A glutamate projects from a helix of the target, an HPr family phosphocarrier protein from a Betaproteobacteria bacterium. Around it lie a hydrophobic patch, several basic side chains and a loop that ends in acidic residues. The binder designed against this surface is a nanobody of 119 residues. All structures and outcomes described here are computational predictions, and none comes from an assay.

Target sequence: MQTRLIELTNRLGLHARACAKIVRVASQFRCNISLVWNGRCASASSIMAVMLLAASVGATIRVETSGPDEAEAMTAMVELIAGQFGEDR

Starting nanobody sequence: QVKLQESGGGLVQPGESLTLSCAVSVRLTIGIRLGWYRQAPGKQREMVASILSFGDTKYLDSVKGRFTVSRDNTKNTVKLQMNSLKPEDTAIYYCNAVRYGDPSKDEYWGQGTQVTVSS

Residues are numbered sequentially along each chain, without an antibody numbering scheme. The glutamate is the target's E79, and the nanobody approaches it and its surroundings with CDR1, CDR2 and CDR3. Each step alters the parent sequence, meaning the best design so far, and is judged against it.

Step 1 changes Y to R at position 59 in CDR2, where the tyrosine only grazes the target's D88. Predicted binding is about the same, and the parent sequence stays. R59 hydrogen-bonds to D88 through its backbone, but its positive charge finds no salt bridge, which may be why nothing is gained.

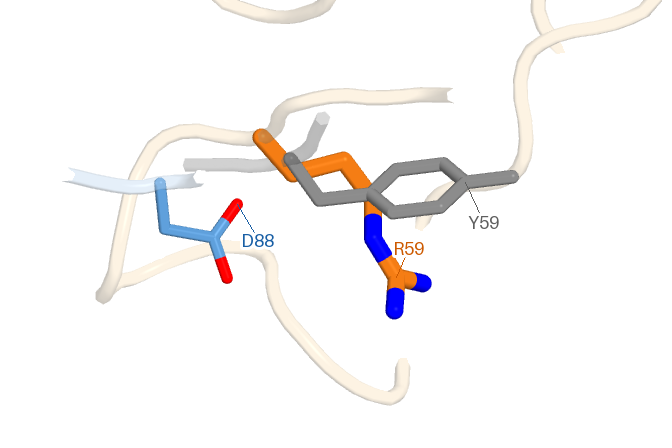
Y to R at position 59 beside the target's D88, with the old side chain gray, the new one orange and target residues blue. The close-ups each come from a single predicted structure, whose polar contacts are dashed; the description keeps to bonds found in a majority of the models.

Step 2 makes two changes, I to L at position 30 in CDR1 and S to G at position 53 in CDR2. I30 rests against the target's F29, T75 and A76, while S53 hydrogen-bonds to E79 with both backbone and side chain. The variant is far less likely to bind, by the model, and is dropped. It has no reliable placement on the target. Glycine removes the hydroxyl that engages E79, and leucine branches differently from isoleucine, so either could be responsible.

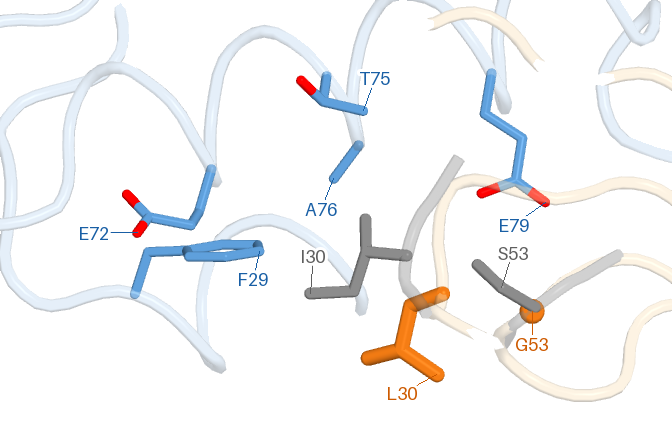
I to L at position 30 and S to G at position 53, overlaid on the parent's pose near the target's F29, T75, A76 and E79.

Step 3 combines S to Y at position 53 with D to I at position 56. The serine is a hydrogen-bond partner of the target's E79, and the aspartate, also in CDR2, forms salt bridges with the target's K21 and R24. This design is predicted to bind far worse and is set aside. No dependable pose emerges. Tyrosine may be too large for the serine's place, and isoleucine cannot pair with basic residues, but the two effects are not separated.

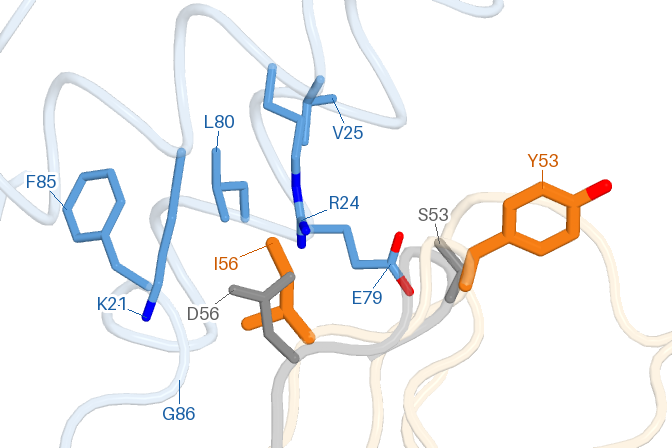
S to Y at position 53 and D to I at position 56, with the target's K21, R24 and E79 among the residues drawn.

Step 4 changes P to D at position 103 in CDR3, where the proline brushes the target's R4. The change is computed to be neutral and is not kept. The aspartate is just as peripheral and forms no salt bridge with R4. Opposite charges apparently need suitable geometry as well as proximity.

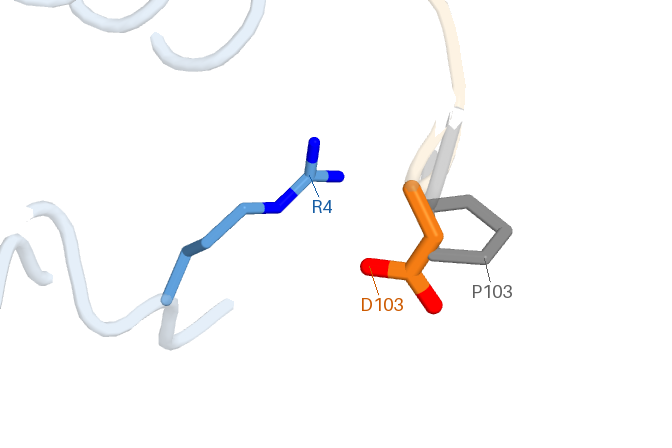
P to D at position 103, next to the target's R4.

Step 5 reverses a charge in CDR1, R to E at position 33. The arginine makes only slight contact with the target's E79. Predicted binding is stronger, and the variant becomes the parent sequence. E33 lightly touches the target's E79 and G83. These contacts do not explain the gain, since an acid beside E79 would ordinarily seem the poorer match.

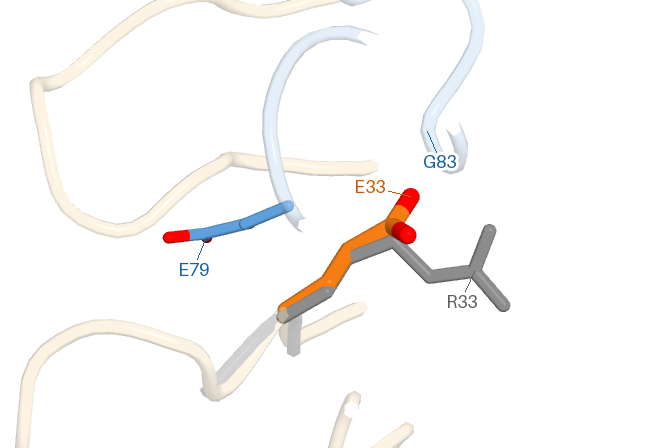
R to E at position 33, near the target's E79 and G83.

Step 6 changes Y to I at position 100. This CDR3 tyrosine lies against the target's V78, E79 and A82. The change is computed to be strongly unfavorable and is discarded. The model can no longer place the nanobody with confidence. A broad ring can cover this stretch of helix, whereas a shorter, branched side chain probably cannot, hydrophobic though it is.

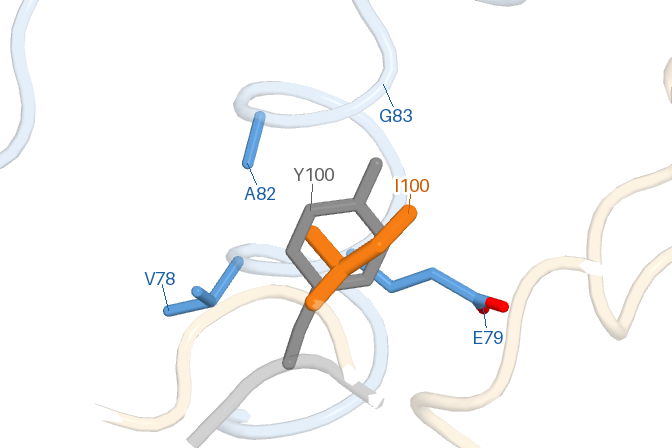
Y to I at position 100, facing the target's V78, E79, A82 and G83.

Step 7 pairs Y to R at position 59 with D to P at position 102 in CDR3. Y59 skims the target's D88, and D102 lies against the target's R4 in a salt bridge. The design is predicted to bind better, and both changes enter the parent sequence. R59 again makes its backbone hydrogen bond to D88, while P102 has only marginal contact with R4, so the salt bridge proves dispensable. Proline may help by stiffening CDR3. The neutral result of step 1 points toward it, but that step used a different parent, and the proline is never tested alone.

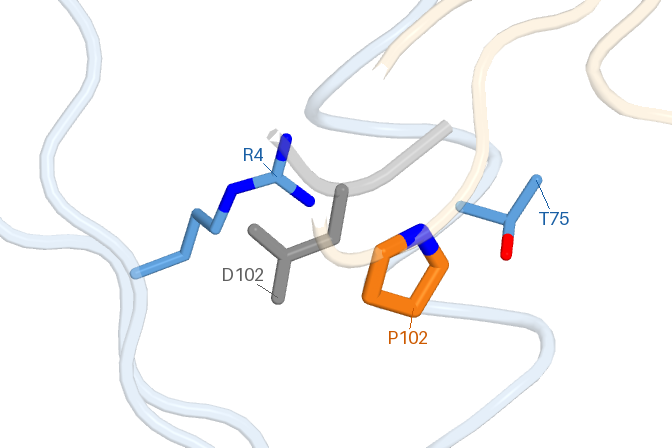
D to P at position 102, with the target's R4 and T75.

Step 8 changes G to V at position 31 in CDR1 and P to Q at position 102. The glycine's backbone hydrogen-bonds to the target's E79, and the proline just reaches the target's R4. Predicted binding is far weaker, so the parent sequence is retained. The variant settles into no trustworthy pose. Valine could crowd the backbone's approach to E79, and glutamine could loosen CDR3.

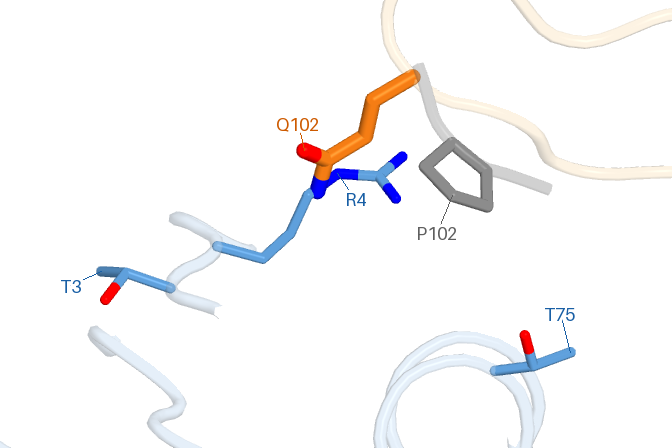
P to Q at position 102, overlaid on the parent's pose beside the target's T3, R4 and T75.

Step 9 introduces E to G at position 33 and K to H at position 58 in CDR2. E33 grazes the target's E79 and G83, and K58 lies along the target's G86 and E87. By the model, the variant is less likely to bind, and it is not carried forward. G33 keeps a faint contact with E79, and H58 still covers G86 and E87. A mostly neutral histidine may suit this acidic loop less well than lysine, or the loss of E33 may be what matters.

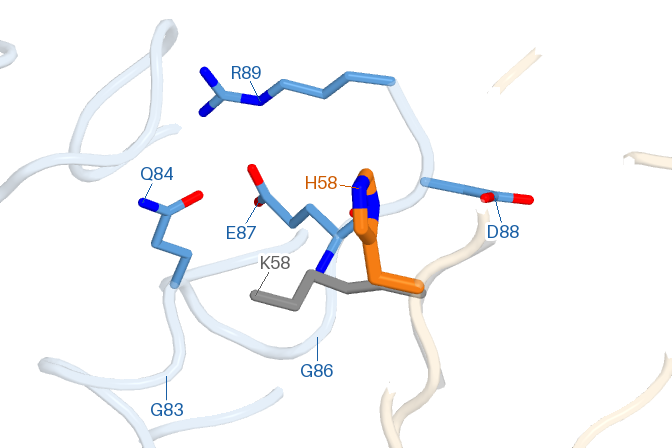
K to H at position 58, along the target's loop including G86, E87 and D88.

Step 10 changes F to I at position 54 in CDR2. The phenylalanine nestles among the target's V25, Q28, F29 and A76. The variant is predicted to bind far worse and is dropped. Isoleucine retains the packing with V25 but loses Q28, F29 and A76. The ring appears to bridge two helices and the target's own phenylalanine, a span that the smaller side chain cannot cover.

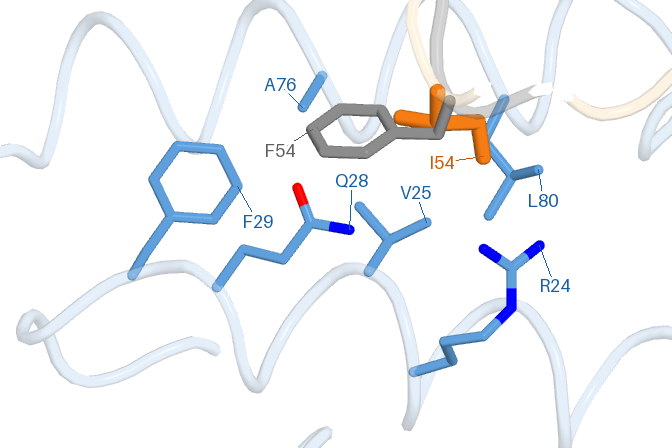
F to I at position 54, among the target's V25, Q28, F29 and A76.

Step 11 makes E to D at position 33 and P to Y at position 103. E33 sits at the fringe of the target's E79 and G83, and in this parent the backbone of P103 hydrogen-bonds to the target's R4. The pair is computed to be highly unfavorable, and neither change is kept. The binding pose becomes uncertain. Aspartate draws the charge closer to the nanobody's backbone, and tyrosine puts a bulky residue on a freer backbone, but the cause cannot be assigned to either.

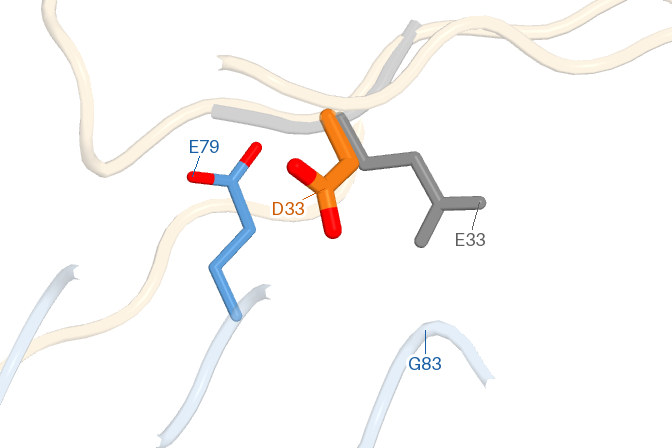
E to D at position 33, overlaid on the parent's pose near the target's E79 and G83.

Step 12 changes G to A at position 31 and D to S at position 56. G31 offers its backbone to the target's E79, and D56 pairs with the target's K21 and R24. The model finds this variant far less likely to bind, and the parent sequence stands. No convincing pose is found. Serine gives up the charge that complements the basic pair, and even alanine's methyl group may be too much at position 31.

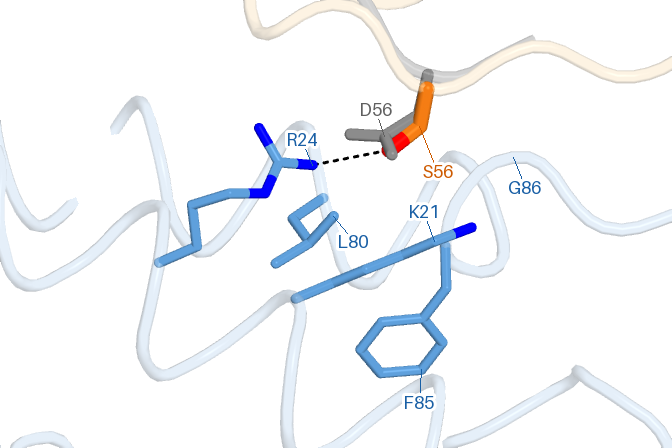
D to S at position 56, with the target's K21 and R24 among the residues drawn.

Step 13 changes G to S at position 101 in CDR3, where the glycine has a glancing contact with the target's R4. The change is computed to be favorable and joins the parent sequence. S101 makes no persistent contact with the target, but the neighboring P102 now packs against the target's R4, M74 and T75. The benefit is probably indirect: serine allows fewer backbone conformations than glycine and may hold the loop so that the proline meets the helix.

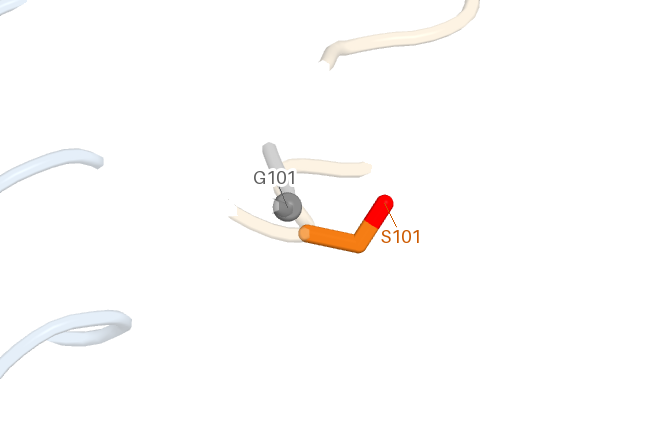
G to S at position 101, with no target residue close enough to be drawn.

Step 14 changes P to T at position 103, where the proline now leans on the target's R4. Predicted binding is weaker, and the proline is retained. Threonine scarcely reaches R4. The nanobody's P102 gains a backbone hydrogen bond to R4 but loses its packing with the target's R4, T75 and V78. Aspartate was tolerated at position 103 in step 4, so the proline may matter only once CDR3 has this closer fit.

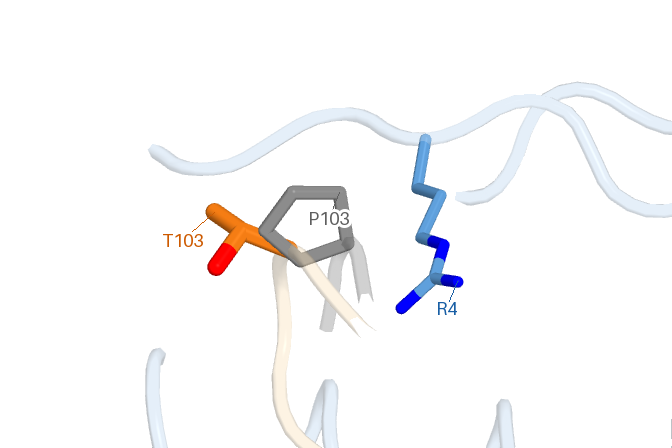
P to T at position 103, beside the target's R4.

Step 15 changes T to G at position 29 in CDR1, a residue with no stable contact to the target. The variant is about as likely to bind, by the model, and the parent sequence stays. Glycine makes no lasting contact either, consistent with a position outside the interface.

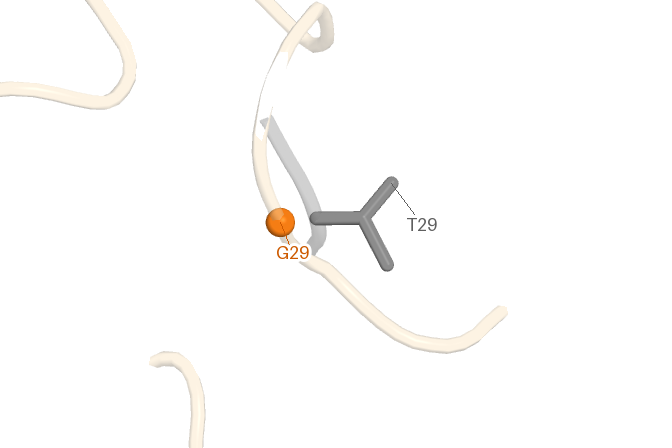
T to G at position 29, with no target residue near enough to appear.

Step 16 changes V to I at position 98, at the base of CDR3, where the valine does not steadily engage the target. Predicted binding is essentially unchanged, and the valine is kept. Isoleucine also stays clear of the target, so its extra carbon presumably has nothing there to cover.

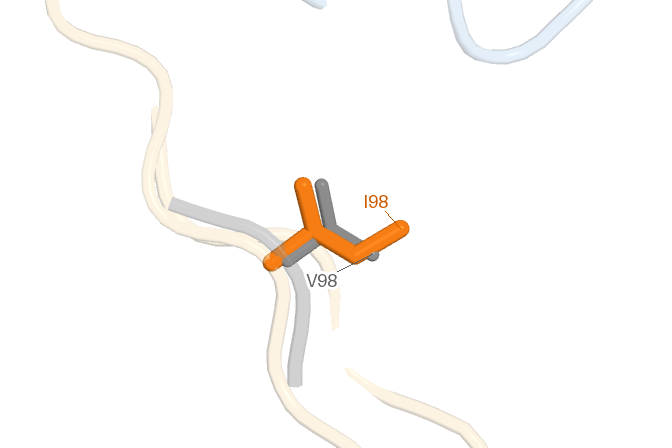
V to I at position 98, with no target residue within drawing range.

Step 17 changes L to G at position 52 in CDR2. The leucine fits against the target's E79, L80, F85 and G86. The design is predicted to bind worse and is discarded. Glycine retains only a trace of contact with E79. The nanobody's D56 also loses its packing on K21 and its salt bridge to R24, and R59 loses its hydrogen bond to D88. The leucine therefore seems both to fill a hydrophobic hollow and to position the rest of CDR2.

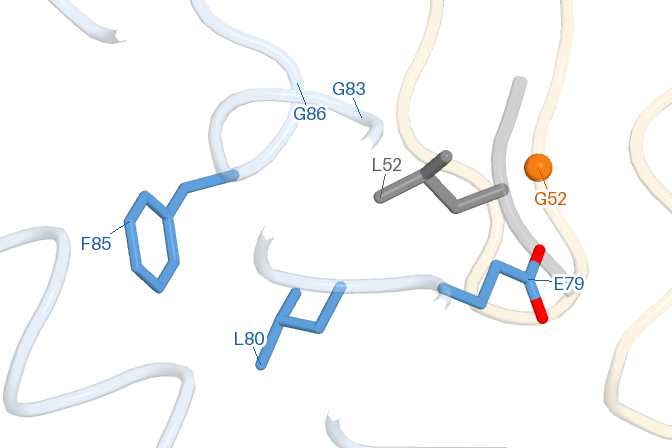
L to G at position 52, facing the target's E79, L80, F85 and G86.

Step 18 combines T to G at position 29 with P to T at position 103. The nanobody's T29 stands apart from the target, and P103 rests on the target's R4. The combination is computed to be unfavorable and is not adopted. G29 stays out of contact, T103 barely meets R4, and P102 again trades packing on the target's T75 and V78 for a backbone hydrogen bond to R4. Steps 14 and 15 test these changes separately and point to position 103 as the cause.

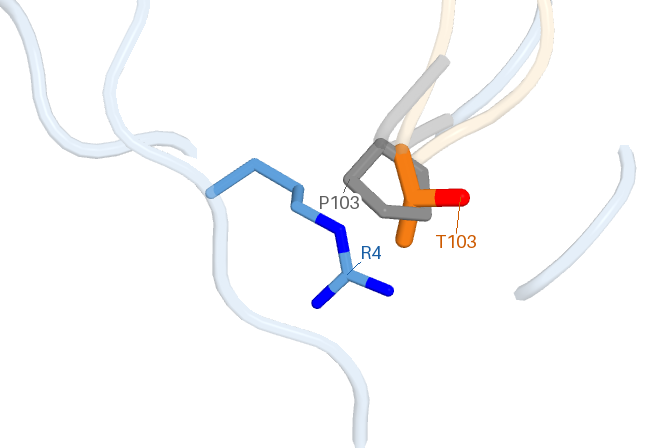
P to T at position 103, shown with the target's R4.

Step 19 changes G to K at position 31, whose backbone hydrogen-bonds to the target's E79. Predicted binding is far weaker, and the glycine stays. The model finds no reliable pose, although lysine might seem a natural partner for a glutamate. This single change agrees with the valine and alanine variants, which each carried a second change. The position probably lacks room for a side chain or needs a backbone conformation that glycine adopts most easily.

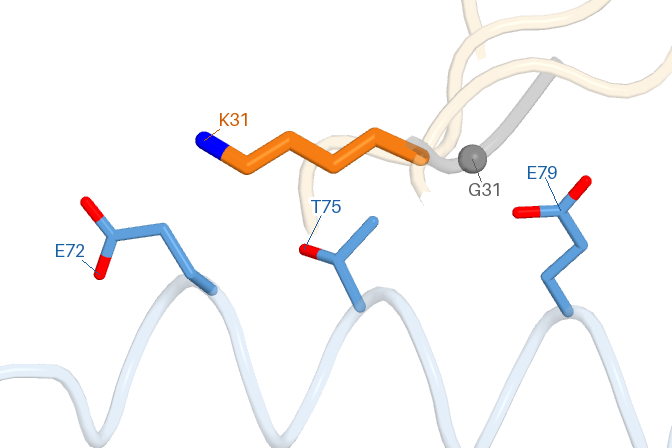
G to K at position 31, near the target's E72, T75 and E79.

The best design overall is the one from step 13. It carries R to E at position 33, Y to R at position 59, G to S at position 101 and D to P at position 102. It is predicted to bind far better than the starting nanobody, and its interface is modelled with confidence.

Final nanobody sequence: QVKLQESGGGLVQPGESLTLSCAVSVRLTIGIELGWYRQAPGKQREMVASILSFGDTKRLDSVKGRFTVSRDNTKNTVKLQMNSLKPEDTAIYYCNAVRYSPPSKDEYWGQGTQVTVSS

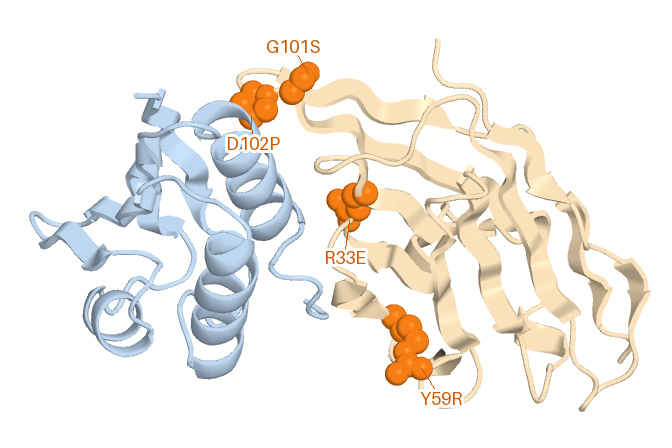
The final complex, with the target pale blue, the nanobody pale orange and the side chains that differ from the start as orange spheres.

The predictions favor a binder that surrounds the target's E79 with hydrogen bonds, from the backbone of a glycine at position 31 and from a serine at position 53. Well-fitted nonpolar side chains flank these bonds: F54 and I30 on the patch around the target's F29 and A76, L52 against L80 and F85, and Y100 over E79 and A82. At the edges, the nanobody's D56 meets the basic K21 and R24, while its K58 and K64 face the acidic loop around D88. The support for I30, S53, D56 and K58 comes only from paired changes, and K64 is untested.

In CDR3, the predictions favor S101 followed by two prolines, which pack on the target's R4 and the nearby helix, over the original loop with its salt bridge. They also prefer glutamate to arginine at position 33, for reasons the contacts leave open, while the changes at positions 29 and 98 make little difference. What they disfavor is adding a side chain at position 31, replacing either aromatic ring with isoleucine, removing the leucine at position 52, or giving up the packing of CDR3 for a hydrogen bond.